# Nanobody design against a bacterial DUF3024 protein

The target is a bacterial protein containing a DUF3024 domain, and the sequence used here may represent just one domain of it. The binder is a nanobody (VHH).

Target sequence: MALSEFERKRVEKVMEAFMERRRPPAHVRDRLDFVWRLEGQSVSLYEVRPLMDDASRIVENPVFKATFVRKSGRWKLYWQRADLKWHGYDPHPELASLEDVLQVVEKDEYACFFG

Starting nanobody: QVQLVESGGGLVQAGGSLRLSCGASGTISDLFSIGWYRQASGKQRELVASIIVGWYRRYADSVKGRFTISRDNAKNTVYLQMNSLKPEDTAVYYCKALRITPEDDYEYWGQGTQVTVSS

Here is the predicted structure of the unmutated complex.
């Protein structure tokens, strides 16, 4: 069920490259940042920012979750809807690589992942 | 210093489209955000769409799926493509930019452009 050490290092390399490319500059991170996590076979990304009406409260809002499916070697892509539940991303429910997942998420063609 | 000039507003029938342009005098690639706010008569100014840290796009719920924000760094211009316009979209549309430095925040506003959507 869990990723192998090699698989984990591949995930880390891909996500670190994404962060290097997309993370806001250090001096604005108290206004907007991103964090990612690897839990079991799932990689998730969160937007980190203060609440609009209470800047002392920092919240993490889900952007996406991608779950590695060992049987197929592919990644299932999820997004969180207004019901606060994870739903499959119907235009691309499964992708061949984590890099492909990130490309779909960054494009955000239907405004599902970002705002 | 950044100066912002909006253009492209006008009168359009419901269901129609308009494209707003915001030309900037100065580099926009290092702005924390640049985007569009609107103010209908008698209402508070509200966010419509914004590009944050150069790539992260946010939209008001009322315009998602109908409006698209984009930018052309070579022309120092941000666009708002407005499709499927409704009378409720009638407002003065303002371009706004925010620069955050380690020392200070700097807000920049354009003069506004009127968009009127008739039934």
């Amino acid at each position: 069920m869990a990723l192998s050490e090699f698989e984990r290092k591949r995930v880390e390399k891909v996500m670190e490259a994404f962060m290097e490319r997309r993370r806001p500059p250090a001096h604005v991170r108290d206004r907007l940042d991103f964090v990612w996590r690897l839990e079991g076979q799932s990689v998730s990304l969160y937007e980190v920012r203060p609440l609009m009406d209470d800047a002392s409260r920092i919240v993490e809002n889900p952007v996406f979750k991608a779950t590695f499916v060992r049987k197929s070697g592919r990644w299932k892509l999820y997004w969180q809807r207004a019901d606060l539940k994870w739903h499959g991303y119907d235009p691309h429910p499964e992708l061949a690589s984590l890099e492909d997942v990130l490309q779909v998420v960054e494009k955000d063609e239907y405004a599902c992942f970002f705002g | 210093q950044v100066q912002l000039v909006e253009s492209g507003g006008g009168l359009v029938q419901a269901g129609g489209s308009l494209r707003l342009s915001c030309g900037a005098s100065g580099t926009i690639s290092d702005l924390f955000s640049i985007g569009w706010y609107r103010q209908a008569s008698g209402k508070q100014r509200e966010l419509v769409a914004s590009i944050i840290v150069g790539w992260y796009r946010r939209y008001a719920d009322s315009v998602k799926g109908r409006f698209t924000i984009s930018r052309d760094n070579a022309k120092n211009t941000v666009y708002l493509q407005m499709n499927s316009l409704k009378p409720e979209d009638t407002a003065v549309y303002y371009c706004k930019a925010l620069r955050i430095t380690p020392e200070d925040d700097y807000e920049y506003w354009g003069q506004g452009t009127q968009v009127t959507v008739s039934s």

The site on the target brings together helix residues such as Arg22, His27 and Val28, the strand residues Phe34, Glu47 and Arg49, and loop residues including Pro24, Arg31, Leu32, Phe114 and Gly115. Numbering runs sequentially along each chain and follows no antibody scheme.

All structures and effects on binding described here are computed, not measured. Each mutant is built from and compared with the best design so far, called the parent.

## Tyr56Glu

Replacing the nanobody's Tyr56, in CDR2, with glutamate is expected to reduce affinity sharply. In the parent, the tyrosine lies against target Leu32, Phe34 and Phe114 and forms a hydrogen bond with Glu47. The mutant cannot be placed reliably on the target. Glutamate probably fails on two fronts: it has no ring to cover the hydrophobic residues, and it brings a negative charge toward Glu47.

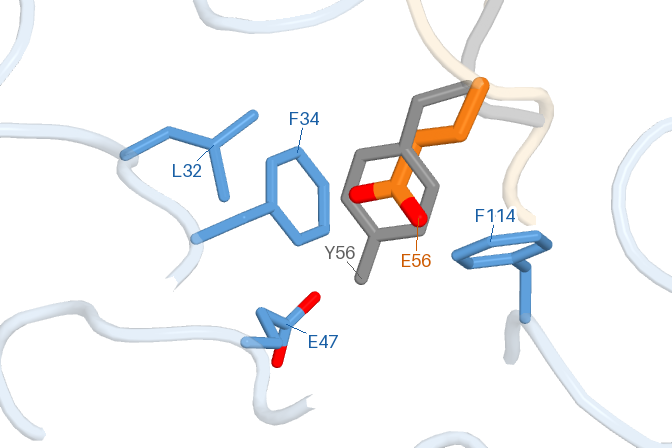
Tyr56Glu, laid onto the parent's pose, near target Leu32, Phe34, Glu47 and Phe114, with the old side chain gray, the new one orange and target residues blue. Here and below, any dashes link polar atoms that lie close in one sampled model; the discussion ignores those that don't recur across predictions.

## Ile100Gln

A large drop in affinity is expected from Ile100Gln, in CDR3. The isoleucine rests on target Val28 and Arg31, while its backbone makes a hydrogen bond to His27. With glutamine, no dependable binding arrangement emerges. Glutamine has the same backbone groups, so the likely cause is the side chain, whose polar amide is a poor partner for Val28 and the aliphatic stem of Arg31.

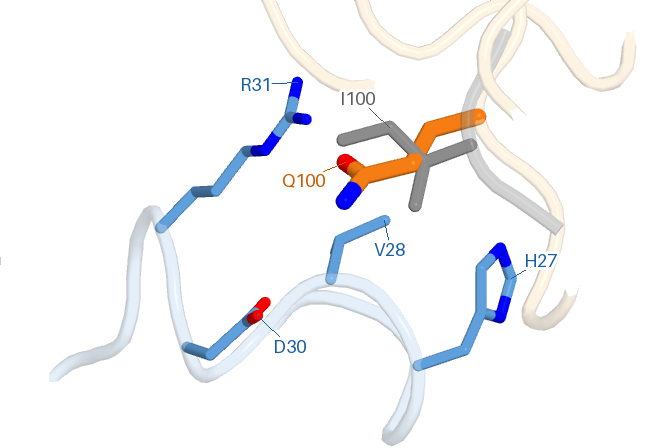
Ile100Gln beside target His27, Val28, Asp30 and Arg31.

## Thr101Ser/Asp105Asn

This pair of CDR3 replacements is expected to reduce affinity. Position 101 only grazes target His27, whether it holds threonine or serine. Asp105, however, forms a salt bridge with target Arg31, and the neutral asparagine keeps only a faint contact there. Elsewhere, nanobody Phe32 leaves target Leu32, while nanobody Ile52 and Arg58 come against Leu32 and Gly115, respectively. The lost salt bridge is the most plausible cause, although neither replacement is tested alone.

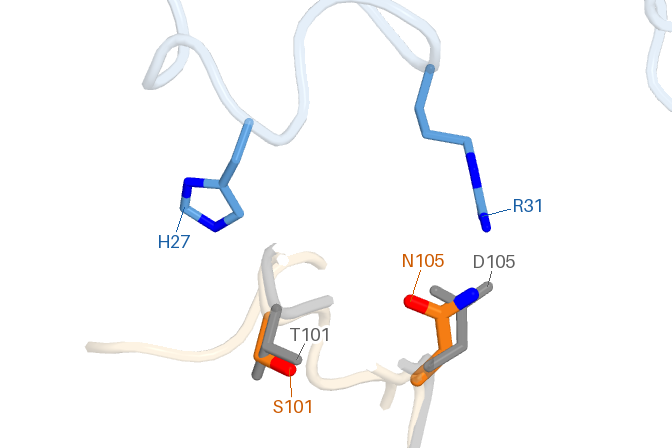
Thr101Ser/Asp105Asn with target His27 and Arg31.

## Trp55Gln/Thr101Ile

Together, Trp55Gln in CDR2 and Thr101Ile in CDR3 are expected to reduce affinity greatly. The parent's Trp55 spreads across target Arg22, Phe34 and Phe114 and donates a hydrogen bond to the Arg22 backbone, whereas Thr101 hardly reaches His27. The mutant's position on the target is too uncertain to give new contacts. Losing the broad indole ring seems the more damaging change, but a contribution from the bulkier residue at 101 cannot be excluded.

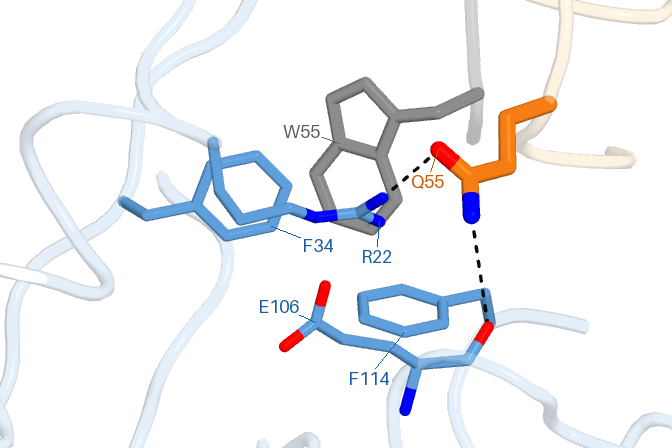
The Trp55Gln replacement among target Arg22, Phe34, Glu106 and Phe114.

## Val53Leu

Val53Leu, in CDR2, is expected to enhance affinity. Both residues sit against target Pro24, and the longer leucine may fill the space beside this nonpolar ring more fully. The contacts themselves do not explain the gain, since the other changes are losses: nanobody Phe32 moves off target Arg31, Trp55 gives up its hydrogen bond to the Arg22 backbone, and Tyr56 lies less closely against Glu47 while remaining hydrogen-bonded to it. This mutant becomes the parent.

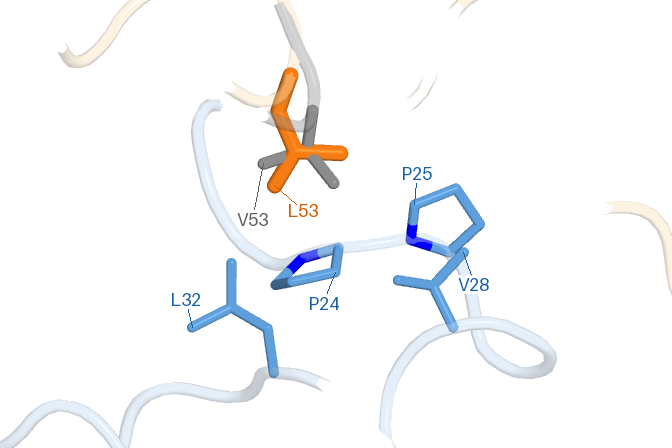
Val53Leu next to target Pro24, Pro25, Val28 and Leu32.

## Trp55Lys

Lysine in place of Trp55 is expected to reduce affinity by a wide margin. In the current parent, the tryptophan contacts target Arg22, Phe34, Glu106 and Phe114. Lysine keeps none of that packing and puts its positive charge close to Arg22. Nanobody Tyr56 also loses its hydrogen bond to Glu47, though nanobody Phe32 returns to Arg31.

This single replacement shows that position 55 matters in its own right. A thin, charged chain probably cannot stand in for a flat ring among the phenylalanines, and repulsion from Arg22 may add to the cost.

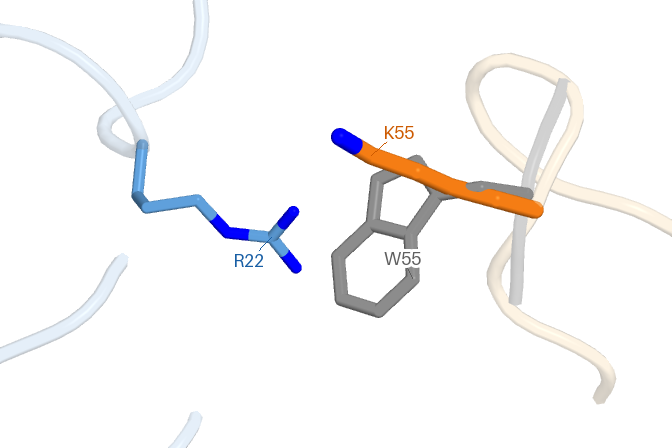
Trp55Lys near target Arg22, with the old binder laid onto the new pose.

## Trp55Glu/Tyr56Val

The double replacement Trp55Glu/Tyr56Val is expected to reduce affinity severely. It removes both rings that cover target Phe34 and Phe114, along with the hydrogen bond from Tyr56 to Glu47, and no credible complex is predicted. Glutamate might seem a good match for target Arg22, but it would also lie near Glu106 and the phenylalanines. Valine is hydrophobic, yet short and without a hydroxyl. The share of each replacement in the loss is unknown.

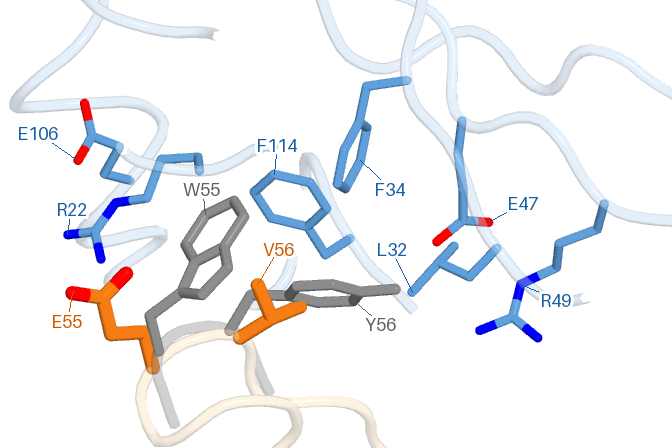
Trp55Glu/Tyr56Val, laid onto the parent's pose, with target Arg22, Leu32, Phe34, Glu47, Arg49, Glu106 and Phe114.

## Arg57Lys/Arg58Lys

Exchanging both of these CDR2 arginines for lysines is expected to enhance affinity. In the parent, Arg57 makes a hydrogen bond to the backbone of target Lys107, and Arg58 forms a salt bridge with Glu47 but sits close to the like-charged Arg49. In the mutant, Lys57 only brushes Asp108, Phe114 and Gly115. Lys58 bonds to the backbone of Phe114, and neither the salt bridge nor the close approach to Arg49 appears in this model.

The smaller charged group of lysine may fit better here and ease repulsion from Arg49, but the benefit cannot be assigned to either position. Both lysines join Leu53 in the new parent.

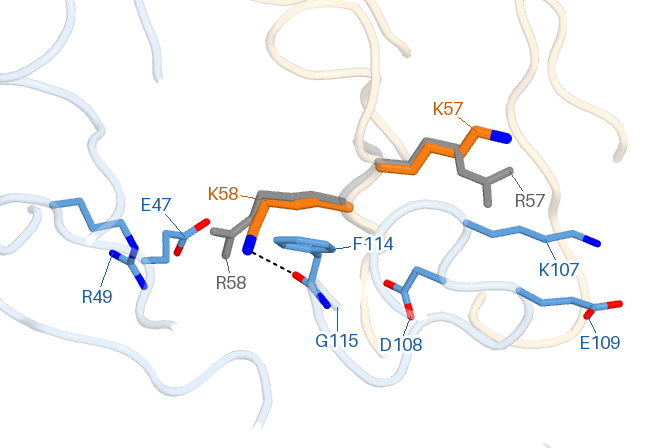
Arg57Lys/Arg58Lys with target Glu47, Arg49, Lys107, Asp108, Glu109, Phe114 and Gly115.

## Arg99Lys

Arg99Lys, in CDR3, is expected to leave affinity essentially unchanged. Neither side chain makes a consistent contact with the target, and the positive charge is conserved, so the interface has little reason to respond. The parent keeps Arg99.

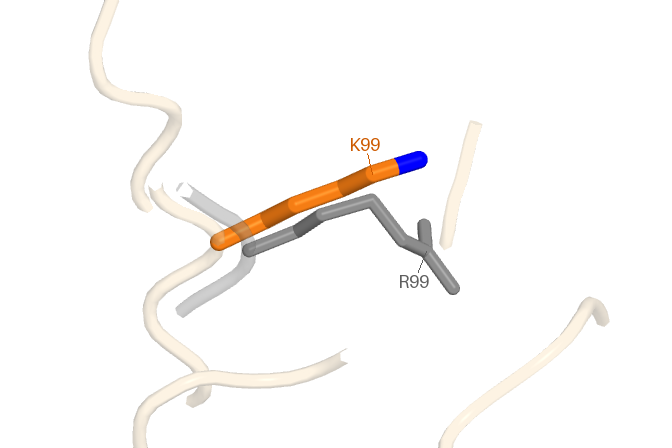
Arg99Lys, with no target residue close enough to be drawn.

## Tyr59Arg

An arginine at CDR2 position 59, replacing tyrosine, is expected to reduce affinity. The tyrosine rests against target Ala111, and its backbone is hydrogen-bonded to that of Gly115. Arginine preserves this backbone bond and adds one to the backbone of Glu109, but gives up the Ala111 contact. An exposed hydrogen bond competes with water, so it may be worth less than a ring covering a small nonpolar patch. Tyr59 stays.

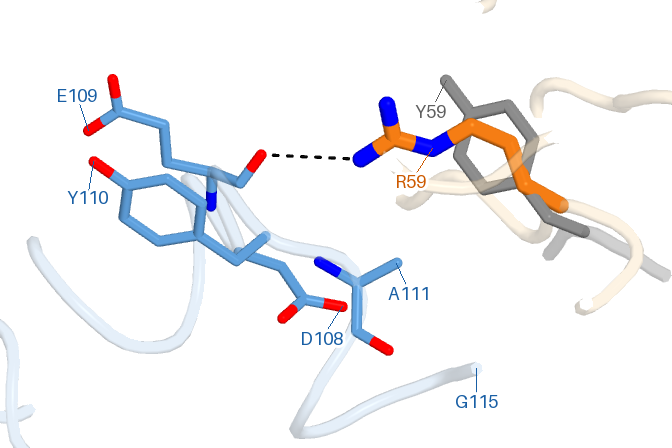
Tyr59Arg beside target Asp108, Glu109, Tyr110, Ala111 and Gly115.

## Ile52Gly

Ile52Gly, in CDR2, is expected to reduce affinity substantially. The isoleucine has only a glancing contact with target Leu32, yet the mutant finds no trustworthy position on the target. So small a contact does not account for the result. Ile52 may instead brace CDR2 from within, and a flexible glycine with no side chain could loosen the loop that presents Trp55 and Tyr56.

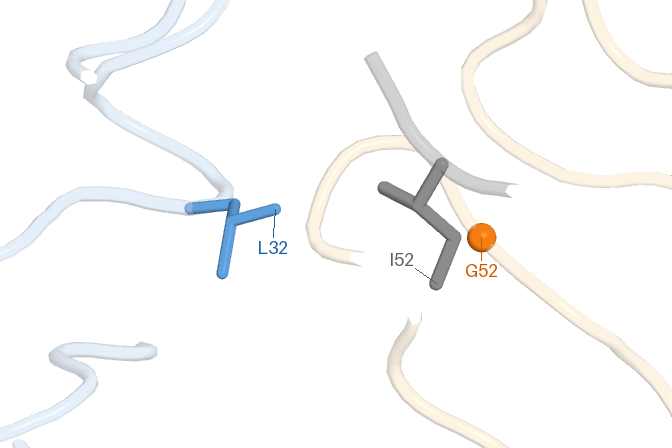
Ile52Gly near target Leu32.

## Tyr56Pro/Ile100Leu

Combining Tyr56Pro with Ile100Leu is expected to reduce affinity drastically. In the parent, Tyr56 meets target Leu32, Phe34 and Phe114 and bonds to Glu47, while Ile100 sits by His27, Val28 and Arg31. The mutant's binding geometry is unresolved. Proline removes the aromatic ring and hydroxyl and constrains the CDR2 backbone, which is chemically the more disruptive change, though this mutant alone cannot separate the two.

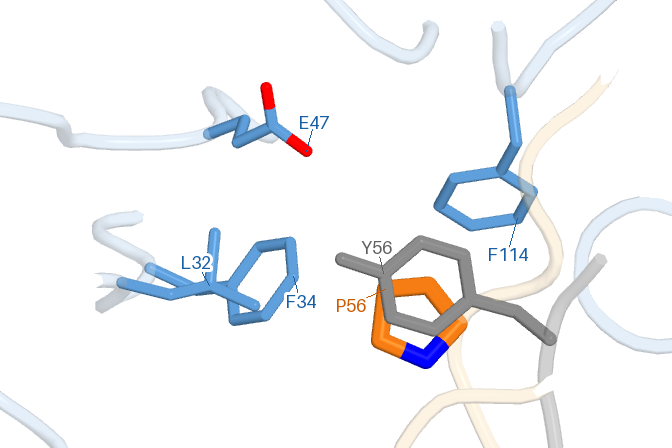
The Tyr56Pro replacement with target Leu32, Phe34, Glu47 and Phe114.

## Ile100Leu

On its own, Ile100Leu is expected to have no appreciable effect on affinity. Leucine retains the backbone hydrogen bond to target His27 and lies against Val28 and Arg31, just as isoleucine does. Set beside the glutamine result, this suggests that the position needs a nonpolar side chain but is flexible about its branching. It also points to Tyr56Pro as the source of the preceding loss. The parent retains Ile100.

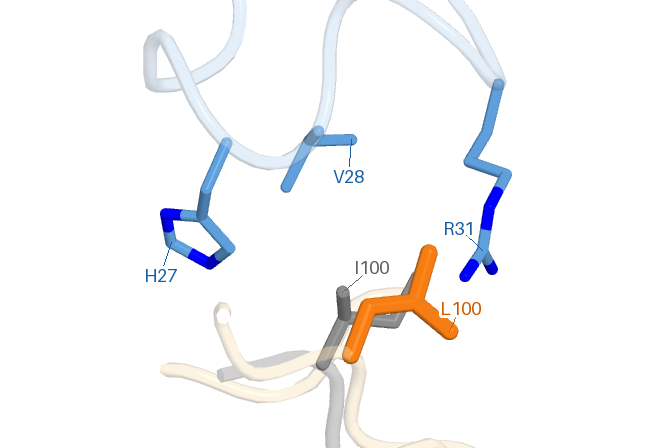
Ile100Leu against target His27, Val28 and Arg31.

## Phe32Val

Valine in place of the nanobody's Phe32, in CDR1, is expected to enhance affinity. The phenylalanine touches target Val28 and Leu32, whereas valine reaches only Val28. CDR2 contacts shift as well: Trp55 picks up target Phe18, and Tyr56 moves off Leu32 and closer against Glu47. The smaller residue may leave room for the CDR2 rings to settle more favorably, so the benefit could be indirect. Val32 is carried into the new parent.

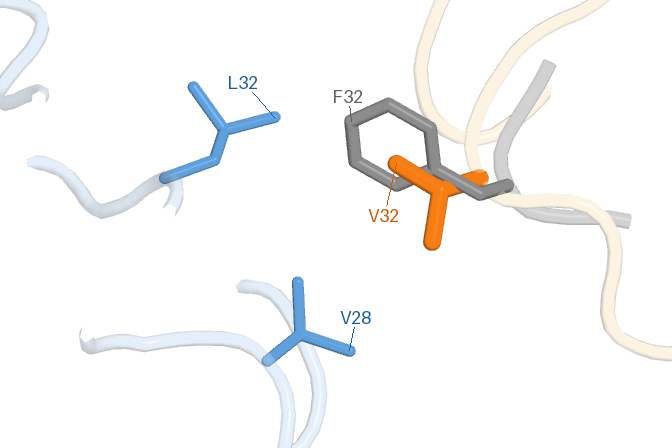
Phe32Val with target Val28 and Leu32.

## Leu53Val/Lys57Arg

Restoring the starting residues with Leu53Val/Lys57Arg is expected to reduce affinity markedly. The parent's Leu53 now contacts both target Pro24 and Leu32, and valine keeps only Pro24. Arg57 engages the target more than the lightly touching lysine does, bonding to the Glu106 backbone and lying against Phe114. Nanobody Ile52 and Tyr56 also gain contacts, with target Leu32 and Val63 respectively.

However, Lys58 loses its hydrogen bond to the Phe114 backbone, and Tyr59 loses its bond to Gly115. The new contacts may come at the price of pulling this stretch of CDR2 away from the target's C-terminus. The loss agrees with the earlier advantage of leucine at 53, but the part played by Arg57 is not isolated. The parent stands.

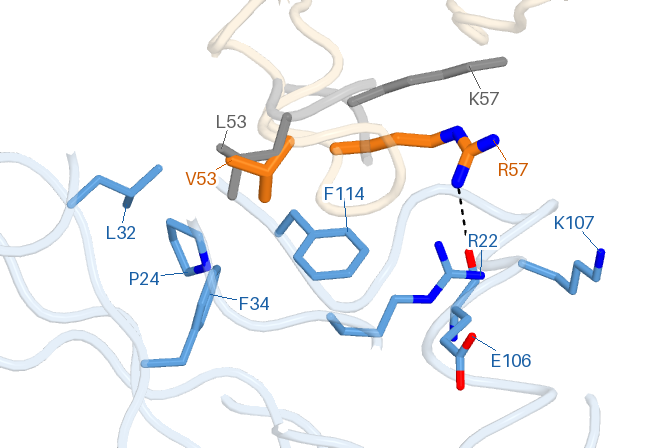
Leu53Val/Lys57Arg among target Arg22, Pro24, Leu32, Phe34, Glu106, Lys107 and Phe114.

## Ile100Leu with Val32

In the parent that carries Val32, Ile100Leu is again expected to leave affinity about the same. The backbone bond to target His27 and the contacts with Val28 and Arg31 all persist. Although nanobody positions 32 and 100 both touch Val28, shrinking the first evidently creates no preference for leucine at the second. Ile100 remains.

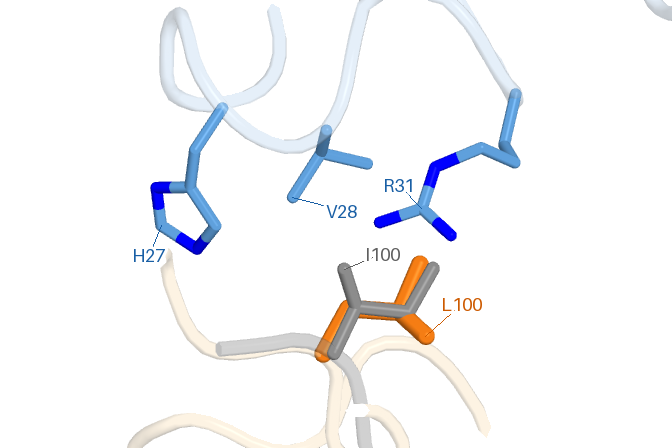
Ile100Leu in the Val32 background, with target His27, Val28 and Arg31.

## The resulting design

The best design overall carries Phe32Val/Val53Leu/Arg57Lys/Arg58Lys. It is expected to bind far more tightly than the starting nanobody, and its interface is predicted with confidence.

Final nanobody: QVQLVESGGGLVQAGGSLRLSCGASGTISDLVSIGWYRQASGKQRELVASIILGWYKKYADSVKGRFTISRDNAKNTVYLQMNSLKPEDTAVYYCKALRITPEDDYEYWGQGTQVTVSS

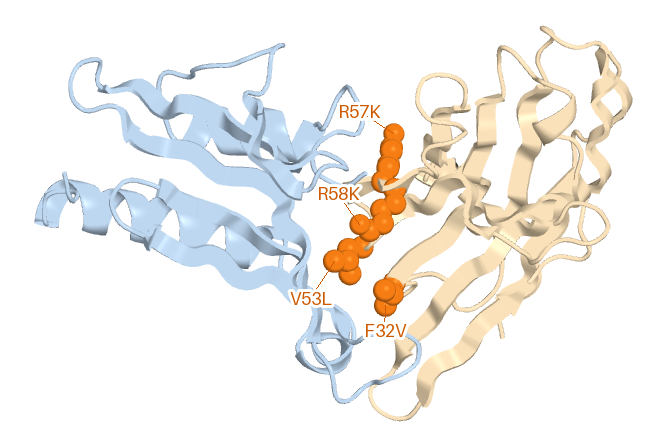
The whole final complex, with the target pale blue, the nanobody pale orange and the side chains that differ from the start as orange spheres.

## What this target wants from a binder

Above all, the predictions favor two large aromatic residues in CDR2 over target Phe34 and Phe114. Nanobody Trp55 also spans Phe18, Arg22 and Glu106, while Tyr56 offers its hydroxyl to Glu47. Around them, the preferred residues are aliphatic: leucine at 53 against target Pro24 and Leu32, a compact valine at 32 against Val28, and isoleucine or leucine at 100 against Val28 and Arg31.

Along the target's C-terminal loop, the models favor lysines at 57 and 58, tested as a pair, and tyrosine at 59. In the final complex, Lys58 forms a salt bridge with Glu47 and bonds to the Phe114 backbone, while Tyr59 covers Ala111 and bonds to the Gly115 backbone. Framework Lys64 also meets Ala111 and Gly115, and Pro102 rests on His27, though neither is varied. An acidic residue at 105 appears worth keeping for its salt bridge with target Arg31.

The predictions argue against giving up the rings at 55, 56 or 59, placing a polar side chain at 100, or putting glycine at 52. A new hydrogen bond is no guarantee of a gain in these models, especially when it displaces nonpolar packing or existing bonds to the target's backbone.